# Shaping a nanobody against a Streptomyces STAS domain

A cysteine at the start of a helix marks this site on a STAS domain-containing protein from Streptomyces. Around it lie a second cysteine, a run of leucine and valine side chains, and a helix carrying arginines and an asparagine. The binder is a nanobody (VHH).

Target sequence: MFEDSGVFCEIEVRRSGAMTVAVLRGELDLSAAHQVGPVLVRLVDGPGTDLVLDLRQVSFLDCGGIGMLCRVRNQALARQGRLRLVVDSPFLLRTLRVLGLEGPLGVMPGLDRDPARASAEASG

Starting nanobody: QVQLQESGGGLVQAGGSLRLSCVASGRLSSNYFMVWFRQAPGKERKFVAAISDDDTLYAESVKGRFTISRDNAKNTVHLQMNSLKPEDTAVYYCHSIDLTNLKDYWGKGTQVTVSS

In silico complex, binder last:
């Protein structure tokens, strides 16, 4: 039984060749980071993993969730992989921009919201 | 290694003010942001405010009452808390992310208790 049921985040993972896509849903705060962070770190533990986090169904992001994203990115780089984010919420994008994290966390340009074009770019 | 130390917590009457400080020691780059979180009894730790070189962010529950500020000369961040309410009672934690390497760091927290 949950002690505090106000925060919840779900994860759905899919692999496609070398690319792994994790879809996150709900609120991405510190509590959620403790729940899904270990799963994401394990996804990038293999060498050369190309991880895409799809945050389009994330309704809230604060600095607790951001800390988790930074740790996942660092693990990916340590294993010669990478992390990229799919984000379309103006609020989440502003939060990342204010903190200077759009570049370091690999926020994908709008081109990647089109799956056909995203597939072509991901081959590079 | 970076160490964060909070101070300035204590007991204060509702409606009063309190100023928290967080000092970073060790090797933070010149490019980082600082965050305050708080954890009320029996609750999960929640975001309060953040400051970077470019701007500030506030949780909705504290906008207009709390102000985060930064003293770059001393690697110190402050949280000015005005118009305090009993629901502001919590352990307040300092958190930092170094933008050069994206490593994060946590302080041990300081207790704030607001009596009615």
């Amino acid at each position: 039984m949950f002690e505090d049921s106000g925060v919840f985040c779900e994860i759905e993972v899919r692999r496609s060749g070398a690319m792994t896509v994790a879809v996150l849903r709900g609120e991405l705060d510190l509590s959620a980071a403790h729940q899904v962070g270990p799963v994401l770190v394990r996804l990038v533990d293999g060498p050369g993993t190309d991880l895409v986090l799809d945050l389009r169904q994330v309704s809230f992001l604060d600095c607790g969730g951001i800390g988790m994203l930074c740790r996942v990115r660092n693990q990916a780089l340590a294993r010669q992989g990478r992390l990229r984010l799919v984000v379309d919420s103006p609020f989440l994008l502003r939060t990342l921009r204010v903190l200077g994290l759009e570049g370091p966390l690999g926020v994908m340009p709008g081109l990647d919201r089109d799956p056909a074009r995203a597939s072509a770019e991901a081959s590079g | 290694q970076v160490q964060l130390q909070e101070s300035g917590g204590g007991l204060v009457q509702a409606g009063g003010s309190l100023r928290l400080s967080c000092v970073a020691s060790g090797r933070l780059s010149s490019n980082y942001f600082m965050v305050w979180f708080r954890q009320a009894p029996g609750k999960e730790r929640k975001f309060v405010a953040a400051i970077s070189d470019d701007d500030t962010l506030y949780a909705e529950s504290v906008k207009g009452r709390f102000t985060i500020s930064r003293d770059n000369a001393k690697n110190t961040v402050h949280l000015q808390m005005n118009s305090l309410k009993p629901e502001d009672t919590a352990v307040y934690y300092c958190h930092s992310i170094d933008l050069t390497n994206l490593k994060d760091y946590w302080g041990k927290g300081t207790q704030v208790t607001v009596s009615s």

The structures and binding outcomes here are all computed, with no measured affinities behind them. Numbering runs sequentially along each chain and follows no antibody scheme.

At the start, the binder's framework covers target Leu30, Ser31 and Asp62 to Gly64, including the landmark Cys63. CDR1 and CDR2 meet target Val98, Leu99 and Leu101, while CDR3 lies along target Cys70 to Asn74. Each design is built from the running best and compared with it.

## Design 1: L99I

When you put L99I into the binder, predicted affinity rises. This CDR3 side chain rests against target Leu101 both before and after, and binder Leu102 now also reaches target Leu105. Isoleucine is just as hydrophobic but branches closer to the backbone, which may help seat the loop. The replacement is carried forward.

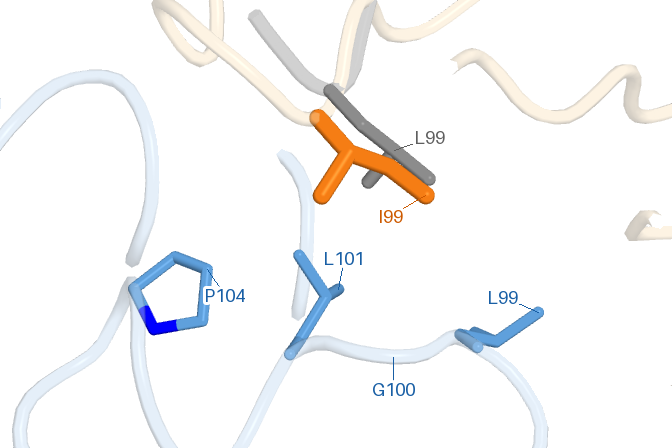
L99I beside target Leu99, Gly100, Leu101 and Pro104, with the old side chain gray, the new one orange and target residues blue. Throughout, dashed lines are the polar contacts of just the one model drawn; the text follows the consensus of the predictions, so the two can differ.

## Design 2: F33I

For F33I, the predicted change in binding is an increase. In CDR1, isoleucine meets target Leu99 and Leu101, just as phenylalanine does. With the partners unchanged, the likely explanation is shape: a compact aliphatic group may fit these leucines better than a flat ring. Ile33 joins the running best.

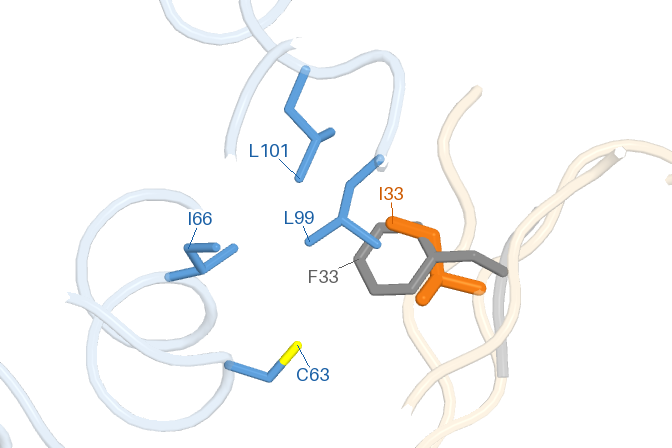
F33I with target Cys63, Ile66, Leu99 and Leu101.

## Design 3: L57K

L57K sharply weakens predicted affinity. Binder Leu57, in CDR2, lies against target Val98 and Leu99, whereas the lysine variant cannot be placed reliably on the target. A charged amine is presumably costly beside hydrophobic side chains that offer it no partner. Leu57 stays.

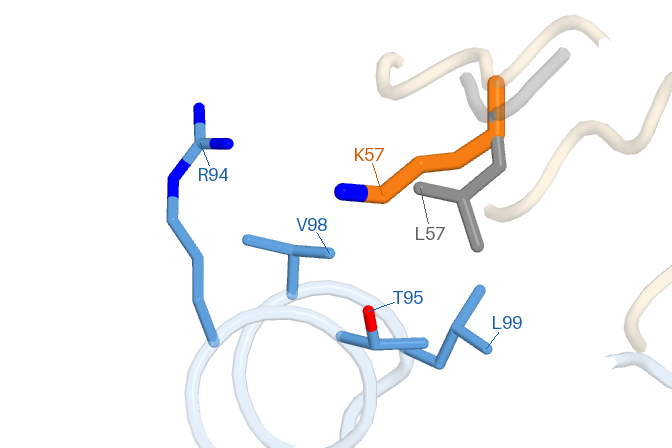
L57K with target Arg94, Thr95, Val98 and Leu99.

## Design 4: D104Q

With D104Q installed, the nanobody is predicted to be a better binder. Its CDR3 Asp104 forms a salt bridge with target Arg71. Glutamine gives that up, settling against target Gly67 and hydrogen bonding to its backbone. Elsewhere, binder Glu44 loses its packing with target Ser31.

Glycine leaves a helix backbone accessible, and a neutral amide that reaches it may be worth more than a salt bridge competing with water. Gln104 is kept.

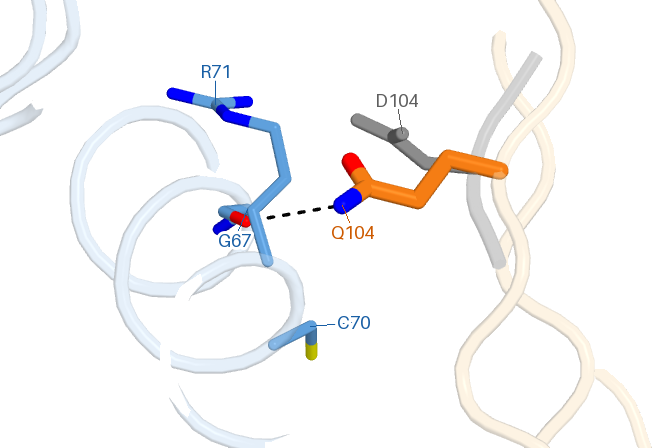
D104Q with target Gly67, Cys70 and Arg71.

## Design 5: D55N + L57G + L102W

D55N + L57G + L102W probably makes a much worse binder, according to the prediction. No dependable complex emerges. In the running best, binder Asp55 touches target Val98, and Leu57 covers target Val98 and Leu99. Binder Leu102 sits among target Cys70, Arg73, Pro104 and Leu105, with its backbone bonded to target Asn74.

Glycine strips away a hydrophobic contact and tryptophan may be too bulky, but the three replacements cannot be judged separately. None is kept.

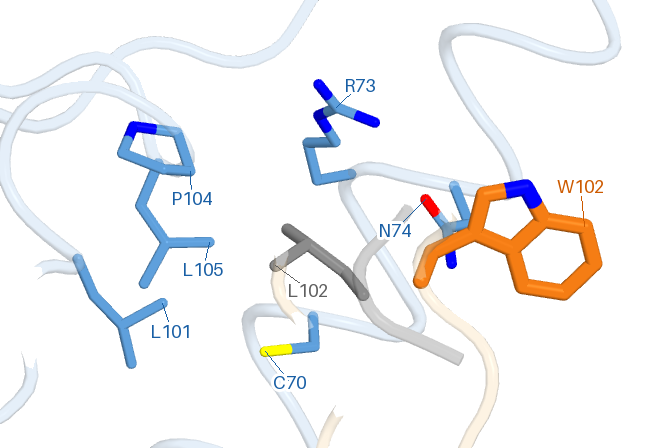
L102W, with the variant laid onto the earlier design's pose, beside target Cys70, Arg73, Asn74, Leu101, Pro104 and Leu105.

## Design 6: A50V

The A50V variant's predicted binding roughly matches the running best. Alanine in CDR2 only grazes target Cys63 and Leu99, and valine makes fuller contact with both. Binder Glu44 regains its packing with target Ser31, but binder Ser52 loses a hydrogen bond to the backbone of target Val98. The gains and the loss may cancel, and Ala50 remains.

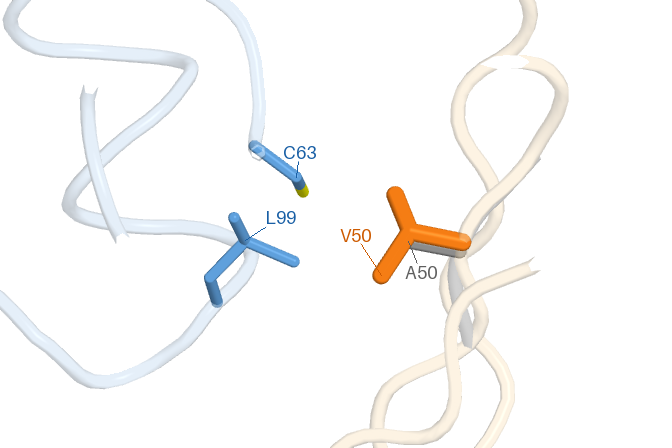
A50V with target Cys63 and Leu99.

## Design 7: I33F

Put I33F into the binder and predicted affinity falls steeply. Ile33's contacts with target Leu99 and Leu101 give way to a complex too uncertain to interpret. The direction agrees with design 2, but the contacts don't explain the size, since Phe33 is accommodated in the starting design. The ring may be harder to fit now that the binder carries Gln104. Ile33 stays.

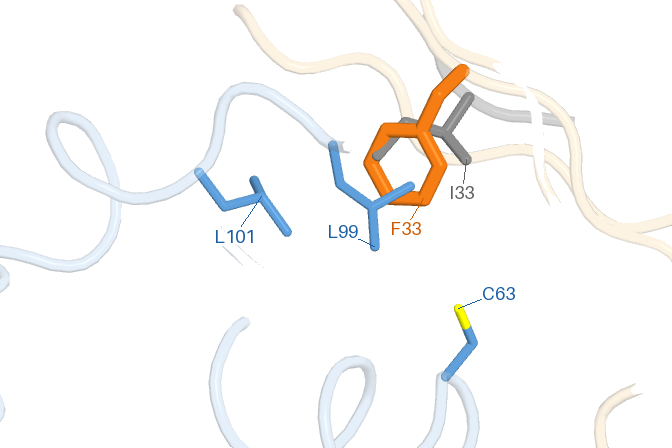
I33F with target Cys63, Leu99 and Leu101.

## Design 8: I33V + D55H + I97R

For I33V + D55H + I97R, the computed change in binding is a large decrease, with no trustworthy placement on the target. Beforehand, binder Ile33 meets target Leu99 and Leu101, Asp55 meets target Val98, and Ile97 in CDR3 brushes target Ile66 and Cys70.

Arginine is a plausible culprit, bringing a long, charged side chain to a nonpolar spot near target Arg71, but this combination cannot establish that. All three replacements are dropped.

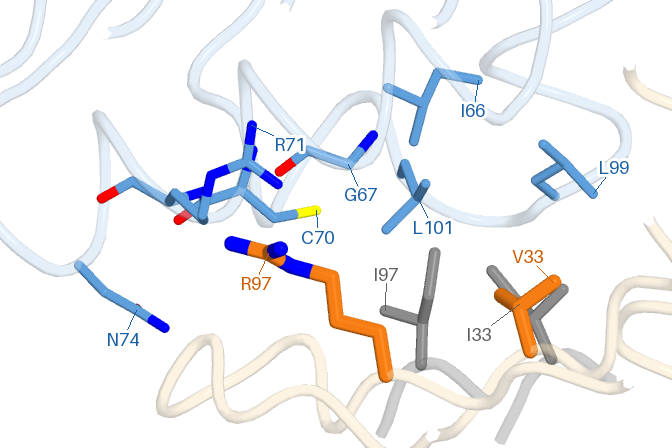
I97R and I33V, with the variant laid onto the earlier design's pose, beside target Ile66, Gly67, Cys70, Arg71, Asn74, Leu99 and Leu101.

## Design 9: S52G + D53V + D55G

S52G + D53V + D55G improves predicted affinity and rearranges how CDR2 meets the target. Binder Ser52's hydrogen bond to the target Val98 backbone disappears, as does its firm contact with target Leu99. The glycines at 52 and 55 make only glancing contact.

In exchange, binder position 53, which has no steady partner as aspartate, now lies against target Leu99 and Gly100 and forms a backbone-to-backbone hydrogen bond with target Val98. The unchanged binder Asp54 also bonds backbone to backbone with that valine and rests against it. Binder Glu44 regains its packing with target Ser31.

The glycines may let the loop bend closer, and removing two negative charges may ease its approach to a hydrophobic surface. The credit belongs to the set, and all three are carried forward.

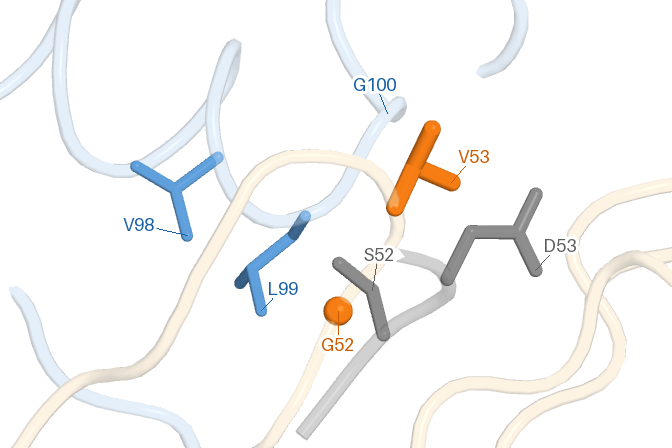
S52G and D53V with target Val98, Leu99 and Gly100.

## Design 10: L102Y

With L102Y installed, the nanobody is expected to be an inferior binder. Tyrosine keeps the contacts with target Cys70 and Arg73 and the backbone bond to target Asn74, which it also leans against. However, it loses target Pro104 and Leu105, and binder Glu44 loses its packing with target Ser31. The rigid ring seems unable to follow leucine into this hydrophobic recess. Leu102 stays.

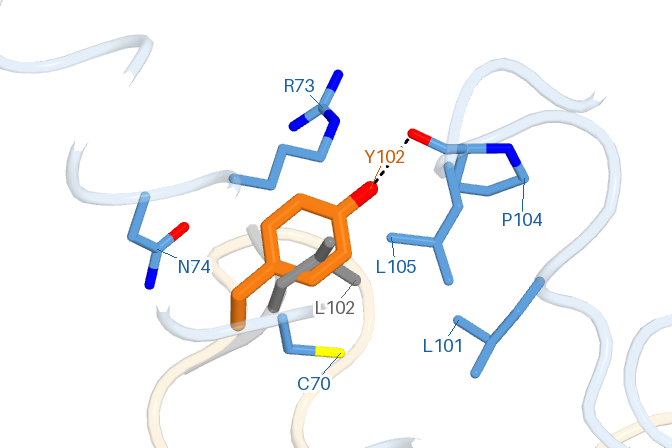
L102Y with target Cys70, Arg73, Asn74, Leu101, Pro104 and Leu105.

## Design 11: D54G

D54G is probably a neutral change for predicted binding. Glycine loses the aspartate's packing against target Val98 but keeps the backbone-to-backbone hydrogen bond. That suggests the main chain does the useful work at this CDR2 position. The running best retains Asp54.

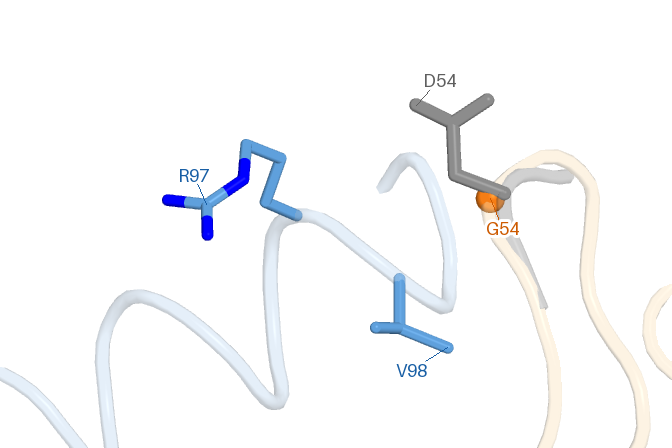
D54G with target Arg97 and Val98.

## Design 12: I33V

The I33V variant's modelled binding is on a par with the running best. Valine, one carbon shorter, still meets target Leu99 but no longer reaches target Leu101. A compact, branched side chain appears sufficient here. This also makes Val33 a less likely cause of design 8's result, although CDR2 has changed since then. Ile33 is retained.

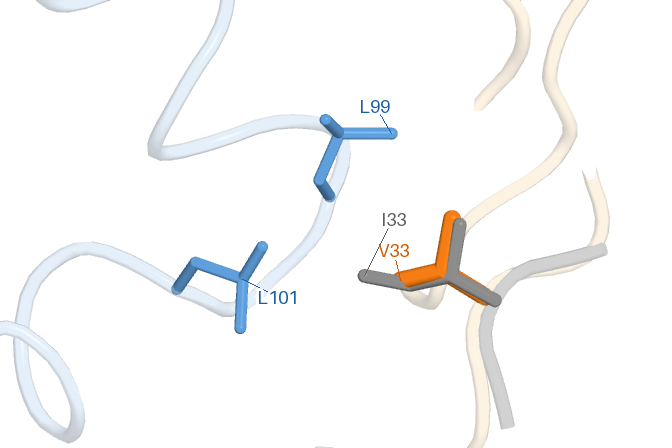
I33V with target Leu99 and Leu101.

## Design 13: V53Q

When you put V53Q into the binder, predicted affinity holds. Glutamine preserves both the backbone bond with target Val98 and the contacts with target Leu99 and Gly100. Since a longer, polar side chain serves about as well, design 9's gain probably owes more to loop placement or charge removal than to valine itself. Val53 remains.

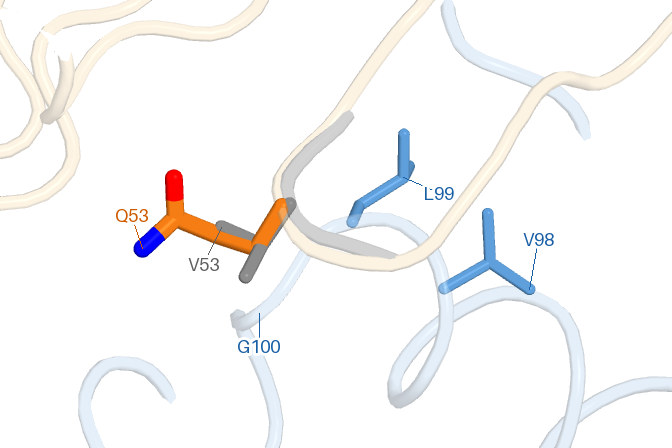
V53Q with target Val98, Leu99 and Gly100.

## Design 14: I99F

For I99F, the predicted change in binding is a decrease. Phenylalanine keeps isoleucine's contact with target Leu101 and adds target Gly100, so lost contacts don't explain it. With isoleucine also ahead of leucine here, this CDR3 position may prefer a compact side chain that branches near the backbone. Ile99 stays.

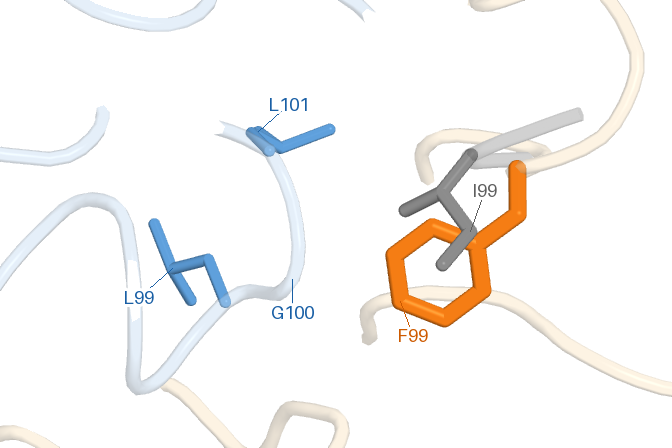
I99F with target Leu99, Gly100 and Leu101.

## Design 15: Q104N

Q104N weakens predicted affinity. Asparagine offers the same amide on a shorter arm, and it only skims target Gly67, Cys70 and Arg71, without glutamine's hydrogen bond to the Gly67 backbone. Both shorter residues tried here, aspartate and asparagine, trail glutamine, so reach seems to matter and neutrality alone is not enough. Gln104 stays.

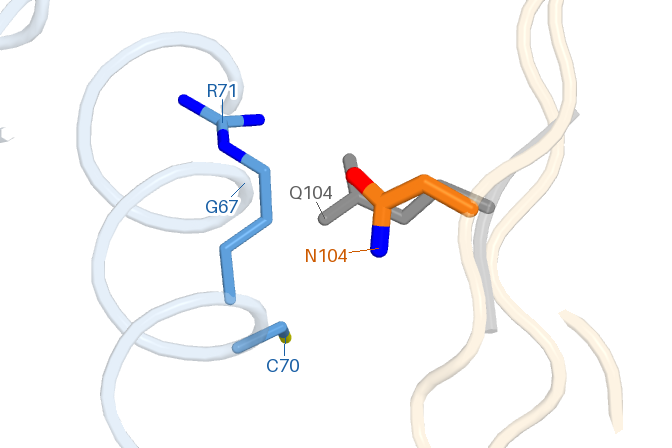
Q104N with target Gly67, Cys70 and Arg71.

## Design 16: D54Q

With D54Q installed, the nanobody is predicted to be an equivalent binder. Like aspartate, glutamine rests against target Val98 and keeps the backbone bond to it. Acidic, neutral and absent side chains all fare similarly at binder position 54, as you would expect for a main-chain interaction. Asp54 remains.

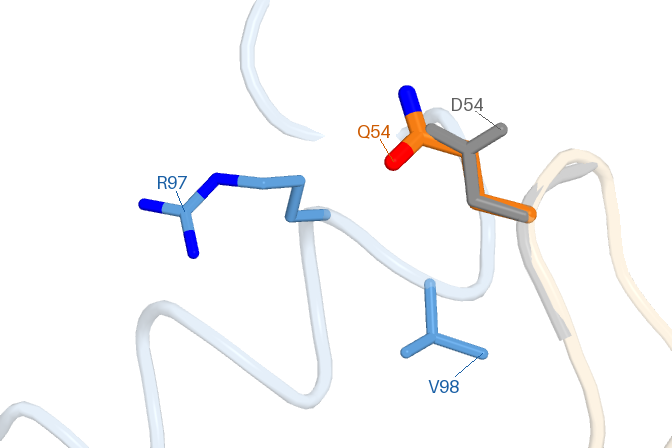
D54Q with target Arg97 and Val98.

## Design 17: A50K + T56S + L57A

A50K + T56S + L57A probably gives a far worse binder, and the prediction finds no convincing arrangement for the complex. In the running best, binder Ala50 sits lightly by target Cys63 and Leu99, Thr56 grazes target Val98, and Leu57 covers target Val98 and Leu99.

Lysine may force a charge into a nonpolar space, while alanine removes most of leucine's contact surface. Every design that replaces Leu57 fares much worse, though only design 3 isolates that position. None of these replacements is kept.

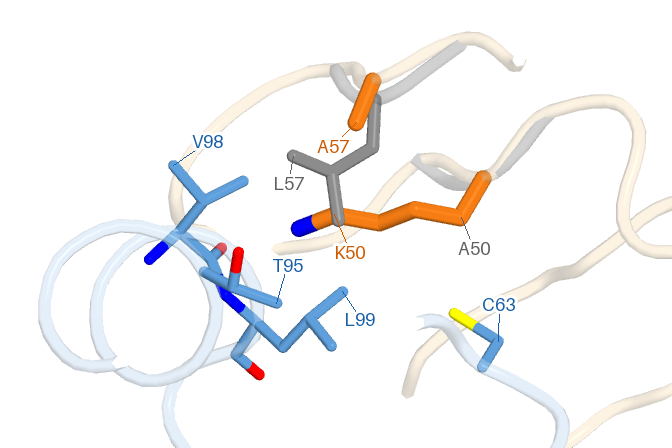
L57A and A50K, with the variant laid onto the earlier design's pose, beside target Cys63, Thr95, Val98 and Leu99.

## Design 18: L102K

The L102K variant's predicted binding falls far short of the running best. The nanobody shifts on the target, and lysine touches only target Asn74, abandoning Cys70, Arg73, Pro104 and Leu105. The backbone bonds from binder positions 101 and 102 to target Asn74 are lost, along with the one from binder Val53 to target Val98 and Glu44's packing with target Ser31.

A positive charge probably suits neither the hydrophobic recess nor the neighbouring target Arg73. The effects reach as far as CDR2, suggesting that Leu102 anchors the whole arrangement. It stays.

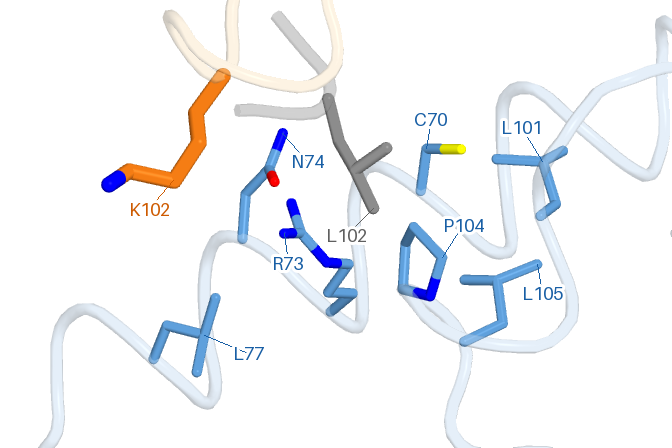
L102K with target Cys70, Arg73, Asn74, Leu77, Leu101, Pro104 and Leu105.

## The overall best and what the target wants

The overall best is design 9, carrying F33I + S52G + D53V + D55G + L99I + D104Q. It is predicted to bind far better than the starting nanobody, and its interface is modelled with confidence.

Final nanobody: QVQLQESGGGLVQAGGSLRLSCVASGRLSSNYIMVWFRQAPGKERKFVAAIGVDGTLYAESVKGRFTISRDNAKNTVHLQMNSLKPEDTAVYYCHSIDITNLKQYWGKGTQVTVSS

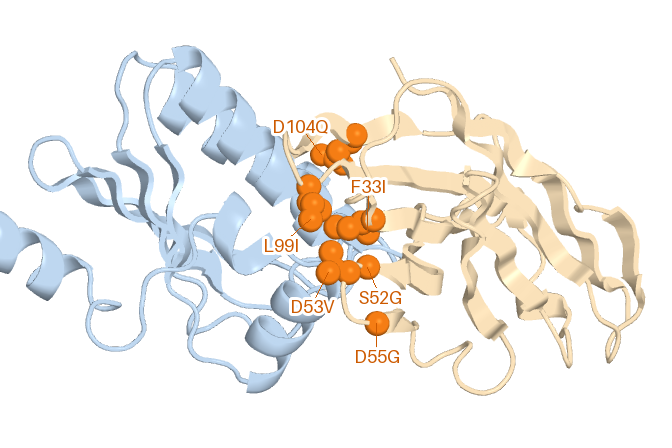
The whole final complex, with the target pale blue, the binder pale orange and side chains that differ from the start as orange spheres.

The predictions favor aliphatic side chains on the target's hydrophobic patches. Use binder Leu57 against target Val98 and Leu99, isoleucine or valine at binder 33 against target Leu99, and binder Ile99 against target Leu101. Binder Leu102 suits the recess formed by target Cys70, Arg73, Pro104 and Leu105.

The favored polar contacts mostly involve backbone. Binder Gln104 has the length to reach target Gly67, and the main chain at binder 101 and 102 bonds to target Asn74. With glycines at binder 52 and 55, the main chain at 53 and 54 bonds to target Val98, and those two positions tolerate some side-chain variation.

Binder Val35, Phe37, Glu44, Arg45 and Phe47 cover the region around target Cys63, Leu30 and Ser31, though no design tests them. Binder Ile97, beside target Cys70, is replaced only in combination.

The predictions argue against lysine at binder 57 or 102, aromatic rings at 33, 99 or 102, and a shorter side chain at 104. Shrinking Leu57 or putting a positive charge at 50 or 97 also looks risky, though that evidence comes only from combined replacements.